# Fitting an antibody to a charged protein surface

How can a binder grip a surface where opposite charges lie side by side? This site on a DUF3426 domain-containing protein from Streptomyces consists mostly of strands, mixing acidic residues and arginines with small hydrophobic side chains. Covering a charged group displaces water, so the binder must offer a partner in exchange.

The target sequence: MSRTRKGPGRRARAAGVVTAAVLALTAGCAEEDVPPDAASAAEEVKEELREIRDGIVATGDVDVRGTEIDDEGRAVAELAVANSGDETDSYAIQVNFHDGNGDLADVVLVTVSSVAPGDTVRATARSHLDLPERTTAEAVMAVRH

The starting antibody Fv: VH: QVQLQESGPGLVKPSETLSLTCTVSGFIVGDHEWHWVRQAPGKGLEWLGVINDSGSTDYNTPFTSRLTISVDTSKNQFSLKLSSVTAADTAVYYCARDYGSALAHWGQGTLVTVSS VL: EIVLTQSPDFQSVTPKEKVTITCRASQSVGDYLHWYQQKPDQSPKLLIKHASTLESGIPSRFSGSGSGTDFTLTINSLEAEDAATYYCQQSYKDPSTFGQGTKLEIK

Folding the sequences together gives this model.
Amino acid sequence: MSRTRKGPGRRARAAGVVTAAVLALTAGCAEEDVPPDAASAAEEVKEELREIRDGIVATGDVDVRGTEIDDEGRAVAELAVANSGDETDSYAIQVNFHDGNGDLADVVLVTVSSVAPGDTVRATARSHLDLPERTTAEAVMAVRH
Amino acid sequence: QVQLQESGPGLVKPSETLSLTCTVSGFIVGDHEWHWVRQAPGKGLEWLGVINDSGSTDYNTPFTSRLTISVDTSKNQFSLKLSSVTAADTAVYYCARDYGSALAHWGQGTLVTVSS
Amino acid sequence: EIVLTQSPDFQSVTPKEKVTITCRASQSVGDYLHWYQQKPDQSPKLLIKHASTLESGIPSRFSGSGSGTDFTLTINSLEAEDAATYYCQQSYKDPSTFGQGTKLEIK
């Protein structure tokens, strides 16, 4: 499969309908941690990855197809996830965004459910922050389970 | 600013190879994903395949043995070869650029007729 | 492969009325569902990306909704220029696929 550099992709969690849930910020969830900086975002994502039981490192199954800035100013990276294993697995993927100076600017977690062996599917990583036009993205860790 | 233009022979004989080229301006061909889509006269759209920025391809199932998509970065072009054509391959062929998984930019299309 | 089934295949519609076209996927595609308009002798034109995001330059009378398997394209006040064939496309799982198309005509 494949993809391109341009095109507003989408993100993992809000699911189905693009951004309607974005406005539902709630303090009831211990304040959905919007990390104050990229290092904090990275640490939260790494902790979530460590908590996955029976996970297999699968970073090589993930390809970043392109990164662009959407109409709201957020960086959006398109991912292709190709299950190289022999069982249907779900993926959790750490995506790092780097700004035009190469500095780490944001980190997000992308989840993809139930990818069958030999299938390639698409997923989207969207930054928490507005990022500049020359932002790049890298899938630095992925776990299938 | 983005322009995609299909070119190639409009008439191809049965059993021969259909060969088309898409010339790209406004983007560097090696930095993007590119699709081929066709439409038989009076019919719907049929996705043929894609080539990504690393040169990997994926083809629609009926075409896996006959279709080759390739990129020529020196000419800023990508191409389609479809071997062993029959009258069923008569269609308008479109090239398109993937943008956020959607096909945002399309060429104008070129009709290829497969006939003796 | 994921089959997309559009409904209706054909519809004749009075100007200024609301038009709804549906697309059903044989399995979930998340929001990786896109809508295209094709006028006679023209290339397809992207209208809606990712189920509900209006492409730049497309009139606001067009909207999209849905996720997973059931999707809808809506034209809120049909104009004569909207007479065209409309296609949905999924880009979630390889190979990518299109619906069979819905042709709209003006009464």

All structures and binding effects here are model predictions, not experimental findings. Numbering is sequential along each chain. Antibody residues are marked heavy or light, and the others belong to the target.

## The heavy chain at Arg65 and Glu68

Heavy Asn52, in CDR-H2, rests against the target's Arg65. How does changing heavy asparagine 52 to isoleucine affect the starting design? The variant is predicted to roughly match it, so asparagine stays. The pose shifts, but isoleucine also lies against Arg65, suggesting that this contact does not need an amide.

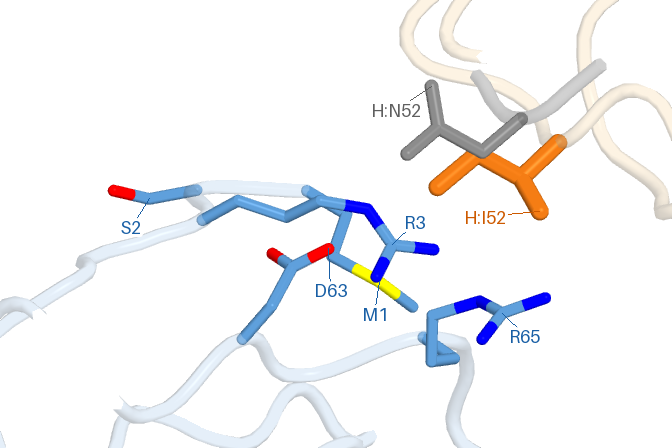
Heavy asparagine 52 to isoleucine near Asp63 and Arg65, with the old side chain gray, the new one orange and target residues blue. In every panel, a dashed line is a polar contact in that particular model; only those that persist from model to model count as bonds in the text.

Heavy Asp31 in CDR-H1 has no lasting target contact, while heavy Tyr99 in CDR-H3 touches and hydrogen-bonds to Glu68. Does changing heavy aspartate 31 to glutamine and heavy tyrosine 99 to lysine favour binding or disfavour it? The prediction strongly disfavours the pair, which is dropped. No reliable pose emerges, so contacts cannot explain the loss, and neither replacement can be blamed alone.

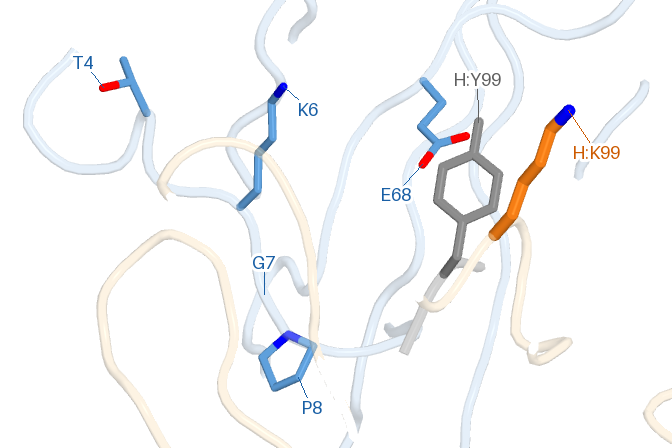
Heavy tyrosine 99 to lysine, with the target's Lys6 and Glu68.

Beside heavy Tyr99 and its partner Glu68, heavy Gly100 only grazes Glu68 and Glu78. Is a variant with heavy tyrosine 99 to arginine and heavy glycine 100 to leucine at least as good as the start? Yes, it is predicted to surpass it, and both replacements carry forward.

In a shifted pose, the arginine forms a salt bridge with Glu68 and the leucine packs against Val76. Heavy Arg97 also pairs with Glu68, although heavy Asp98 approaches the like-charged Glu78. Charge pairing and hydrophobic contact may both help, but their contributions cannot be separated here.

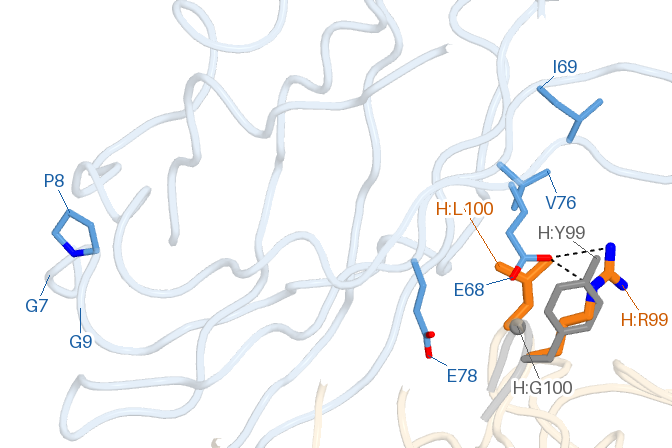
Heavy tyrosine 99 to arginine and heavy glycine 100 to leucine, with Glu68, Val76 and Glu78.

## The light chain along Asp119 to Thr124

Light Tyr92, in CDR-L3, lies against Val121, and its backbone hydrogen-bonds to that of Arg122. How does light tyrosine 92 to proline compare with the best design so far? It is predicted to underperform badly and is set aside. The model finds no dependable pose. Proline removes the aromatic ring and the backbone NH, and either loss could matter.

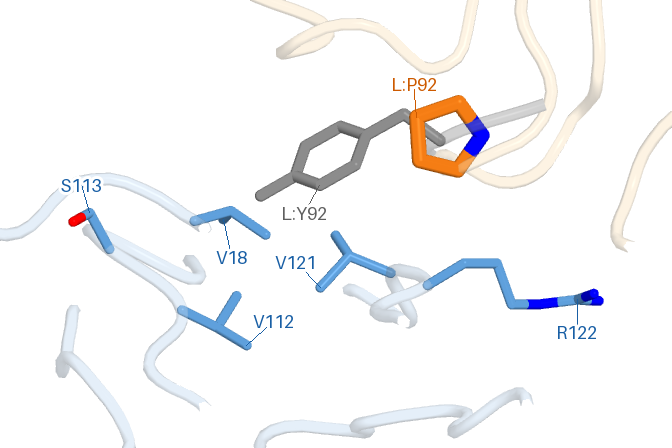
Light tyrosine 92 to proline, overlaid on the earlier pose near Val121 and Arg122.

Does changing light tyrosine 92 to methionine, at the same Val121 contact, help binding or hinder it? It greatly hinders predicted binding, so tyrosine stays. Again the antibody cannot be placed with confidence. Methionine keeps an ordinary backbone, which suggests that the tyrosine side chain itself matters.

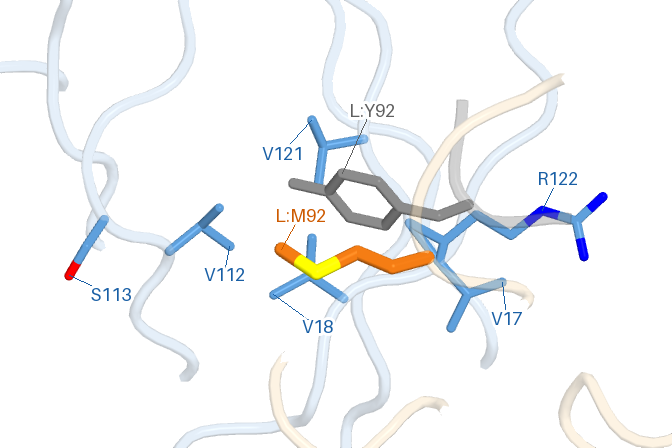
Light tyrosine 92 to methionine, with Val112, Val121 and Arg122.

Further along, light Lys93 touches Val121 and forms a salt bridge with Asp119. Light Asp94 pairs with Arg122 and shares a backbone hydrogen bond with Thr120. Can light lysine 93 to aspartate, together with light aspartate 94 to serine, equal the best design so far? No, the variant falls far short in the prediction and is discarded. No trustworthy pose remains. Repulsion from Asp119 is a plausible cause, though neither replacement is tested alone.

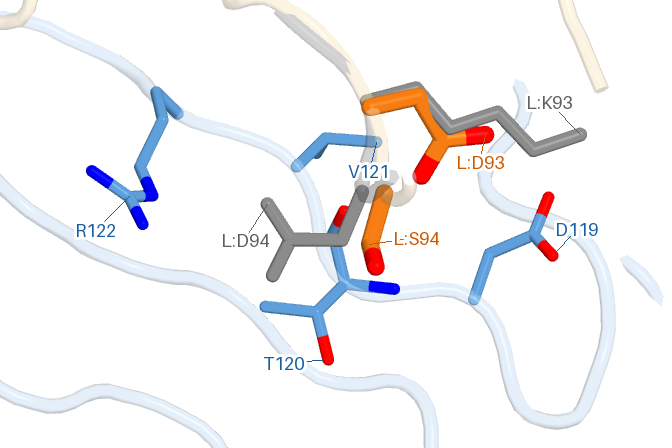
Light lysine 93 to aspartate and light aspartate 94 to serine, overlaid on the earlier pose beside Asp119 through Arg122.

Light Tyr32, in CDR-L1, covers Arg122 and Ala123, hydrogen-bonding to Thr124 and the backbone of Ala123 and Thr124. How does light tyrosine 32 to aspartate fare? It is predicted to do far worse and is not kept. The pose becomes uncertain, perhaps because a short carboxylate supplies neither the ring's broad surface nor the hydroxyl's reach.

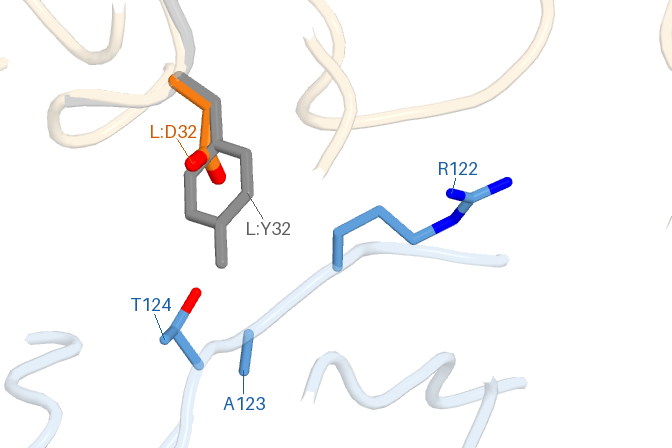
Light tyrosine 32 to aspartate, overlaid on the earlier pose with Arg122, Ala123 and Thr124.

Back where light Tyr92 meets Val121, does light tyrosine 92 to glutamine favour binding or disfavour it? It disfavours modelled binding, and tyrosine remains. The shifted pose keeps the backbone bond to Arg122 and adds a hydrogen bond from heavy Asn52 to Asp63, but loses this position's packing against Val121. Together with proline and methionine, this suggests that the aromatic ring suits Val121 best.

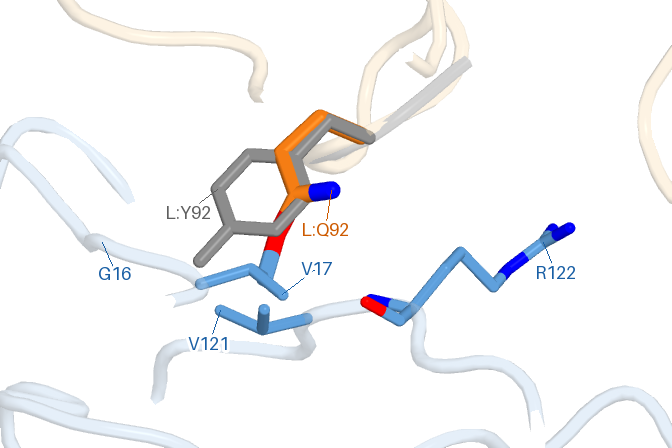
Light tyrosine 92 to glutamine near Val121 and Arg122, with the old binder overlaid on the new pose.

## The heavy chain along Asp63 to Glu68

In the best design so far, heavy Asn52 only brushes Asp63 and Arg65. Does heavy asparagine 52 to glycine clear the bar that design sets? Yes, by a wide predicted margin, and it carries forward.

Glycine itself hardly meets Arg65, but hydrogen bonds appear around it: heavy Asp53 to Arg65 through their backbones, heavy Ser54 to Asp63, and heavy His32 to Glu68. Heavy Asp98 no longer crowds Glu78, while heavy Arg99 loses its Glu68 salt bridge. Glycine's smallness and flexibility probably let the loop settle in a way that asparagine and isoleucine do not.

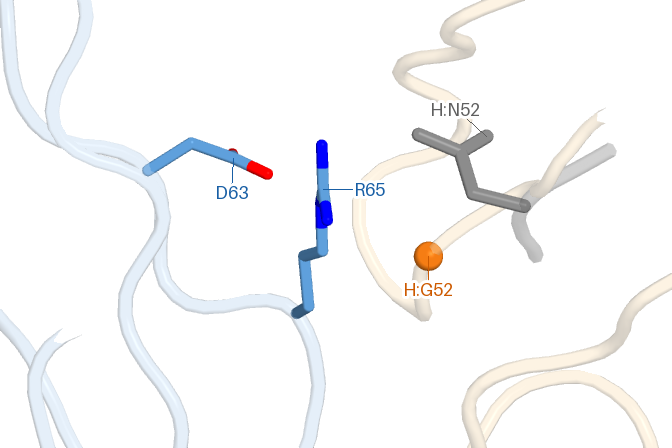
Heavy asparagine 52 to glycine, with Asp63 and Arg65.

Heavy Arg97, in CDR-H3, still forms a salt bridge with Glu68. What does heavy arginine 97 to histidine do? The variant is predicted to underperform severely, so arginine stays. Histidine scarcely reaches Glu68, the pose shifts, and the backbone bond to Arg65 disappears. Shorter and mostly neutral, histidine probably cannot replace the charge pair.

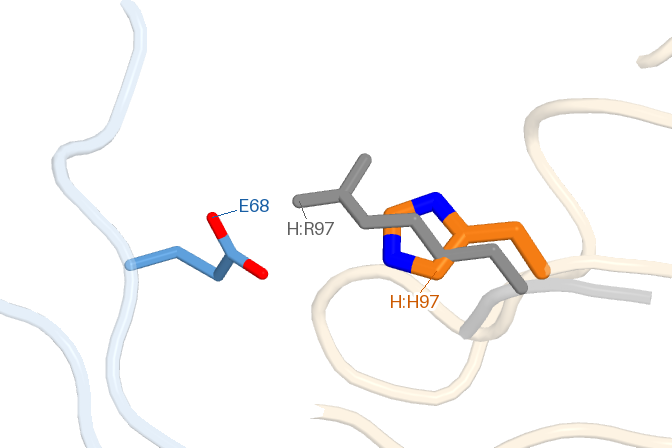
Heavy arginine 97 to histidine, with Glu68.

## CDR-L2 and the CDR3 loops

Light Thr53, in CDR-L2, makes no persistent contact with the target. Does light threonine 53 to glutamine favour binding or disfavour it? Neither, the prediction suggests, and threonine stays. Glutamine also finds no steady partner, which probably explains the indifference.

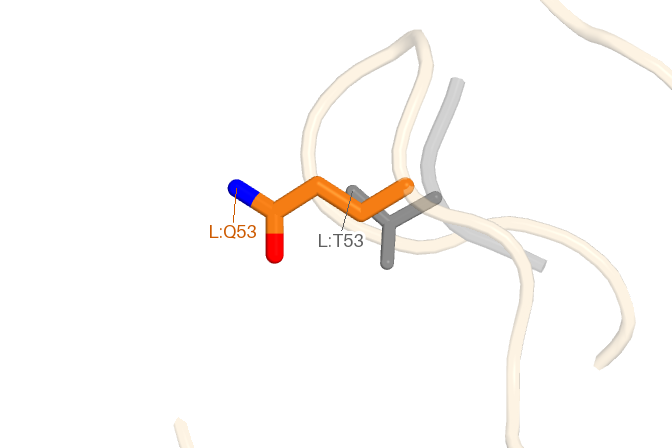
Light threonine 53 to glutamine, with no target residue near enough to draw.

Heavy Arg99 now touches Glu68, hydrogen-bonds to the Ile69 backbone and forms a salt bridge with Asp71. Light Asp94 pairs with Arg65 and holds Thr120 through packing and a backbone bond. Is heavy arginine 99 to tyrosine, with light aspartate 94 to leucine, as good as the best design so far? Yes, it is predicted to be about level, but it is not adopted.

Tyrosine keeps the same partners, meeting Asp71 with a hydrogen bond. Leucine keeps both Thr120 contacts but loses Arg65. Salt bridges from heavy Glu33 to Arg65 and heavy Asp98 to Arg122 also vanish, so apparently not every charge pair is essential.

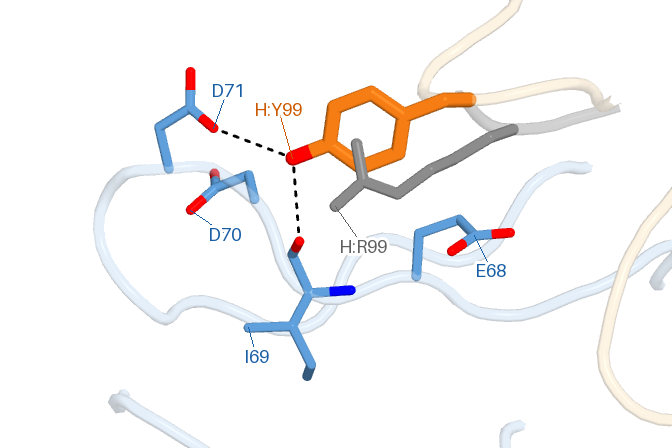
Heavy arginine 99 to tyrosine, with Glu68, Ile69, Asp70 and Asp71.

## The heavy loops around Arg65

Heavy Glu33, in CDR-H1, rests against Arg65 and forms salt bridges with it and Arg122. How does heavy glutamate 33 to tyrosine compare? It is predicted to underperform and is dropped. Tyrosine still touches Arg65 and hydrogen-bonds to Asp63, but both salt bridges go, and the shifted pose loses the hydrogen bonds that arrived with heavy Gly52. An acid seems better suited between two arginines.

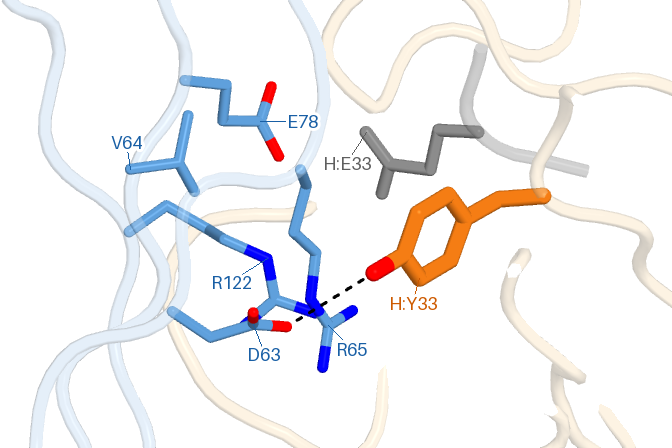
Heavy glutamate 33 to tyrosine, with Asp63, Arg65 and Arg122.

Heavy Asp53, in CDR-H2, meets the target only through its backbone bond to Arg65. Does heavy aspartate 53 to glutamate favour binding or disfavour it? It favours predicted binding and is kept. Glutamate retains the bond and packs along Val64, Arg65 and Gly66. Heavy Val50 also reaches Arg65, which loses its salt bridges to heavy Glu33 and heavy Asp58. The extra methylene probably allows enough packing to outweigh those losses.

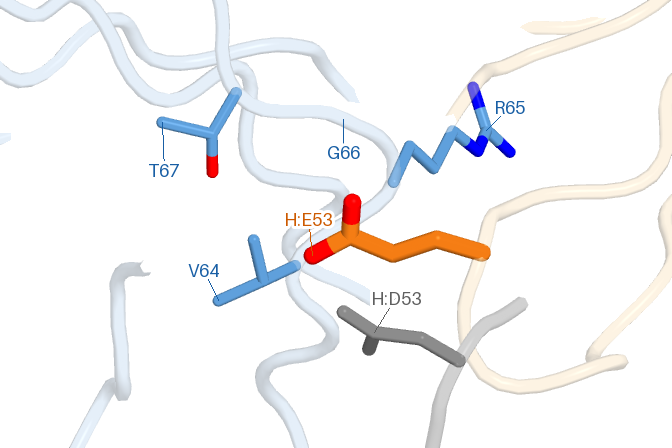
Heavy aspartate 53 to glutamate, with Val64, Arg65, Gly66 and Thr67.

## The whole interface

The best design overall, predicted to be far better than the start, carries heavy Gly52, Glu53, Arg99 and Leu100, with the light chain unchanged.

Its sequence: VH: QVQLQESGPGLVKPSETLSLTCTVSGFIVGDHEWHWVRQAPGKGLEWLGVIGESGSTDYNTPFTSRLTISVDTSKNQFSLKLSSVTAADTAVYYCARDRLSALAHWGQGTLVTVSS VL: EIVLTQSPDFQSVTPKEKVTITCRASQSVGDYLHWYQQKPDQSPKLLIKHASTLESGIPSRFSGSGSGTDFTLTINSLEAEDAATYYCQQSYKDPSTFGQGTKLEIK

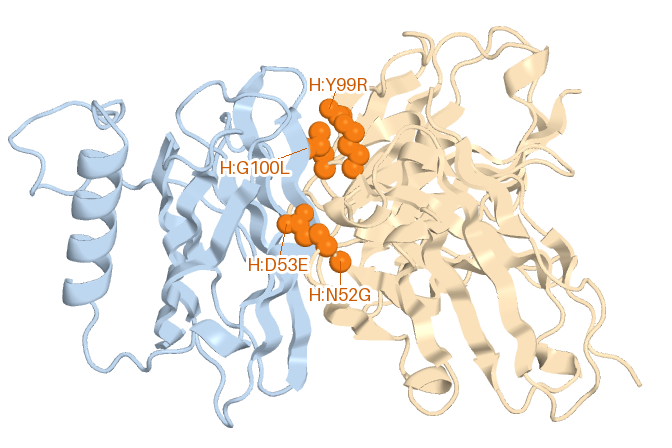
The final complex, with the target pale blue, the binder pale orange and side chains that differ from the start as orange spheres.

The predictions favour a binder that makes backbone hydrogen bonds to two target strands and supports them with matching side chains. Around Arg65, that means glycine at heavy 52 and glutamate at heavy 53. Glu68 calls for arginine at heavy 97, and Arg122 for an acid at heavy 33. Heavy Arg99 and heavy Leu100 are favoured as a pair, reaching Asp71 and Val76. Along the other strand, the predictions prefer tyrosines at light 32 and 92, and probably lysine at light 93 facing Asp119.

Light 53 appears tolerant, as do heavy 99 and light 94 when changed together to tyrosine and leucine. The predictions argue against removing either light-chain ring, adding bulk at heavy 52, neutralising heavy 33 or 97 and, more tentatively, placing an acid opposite Asp119.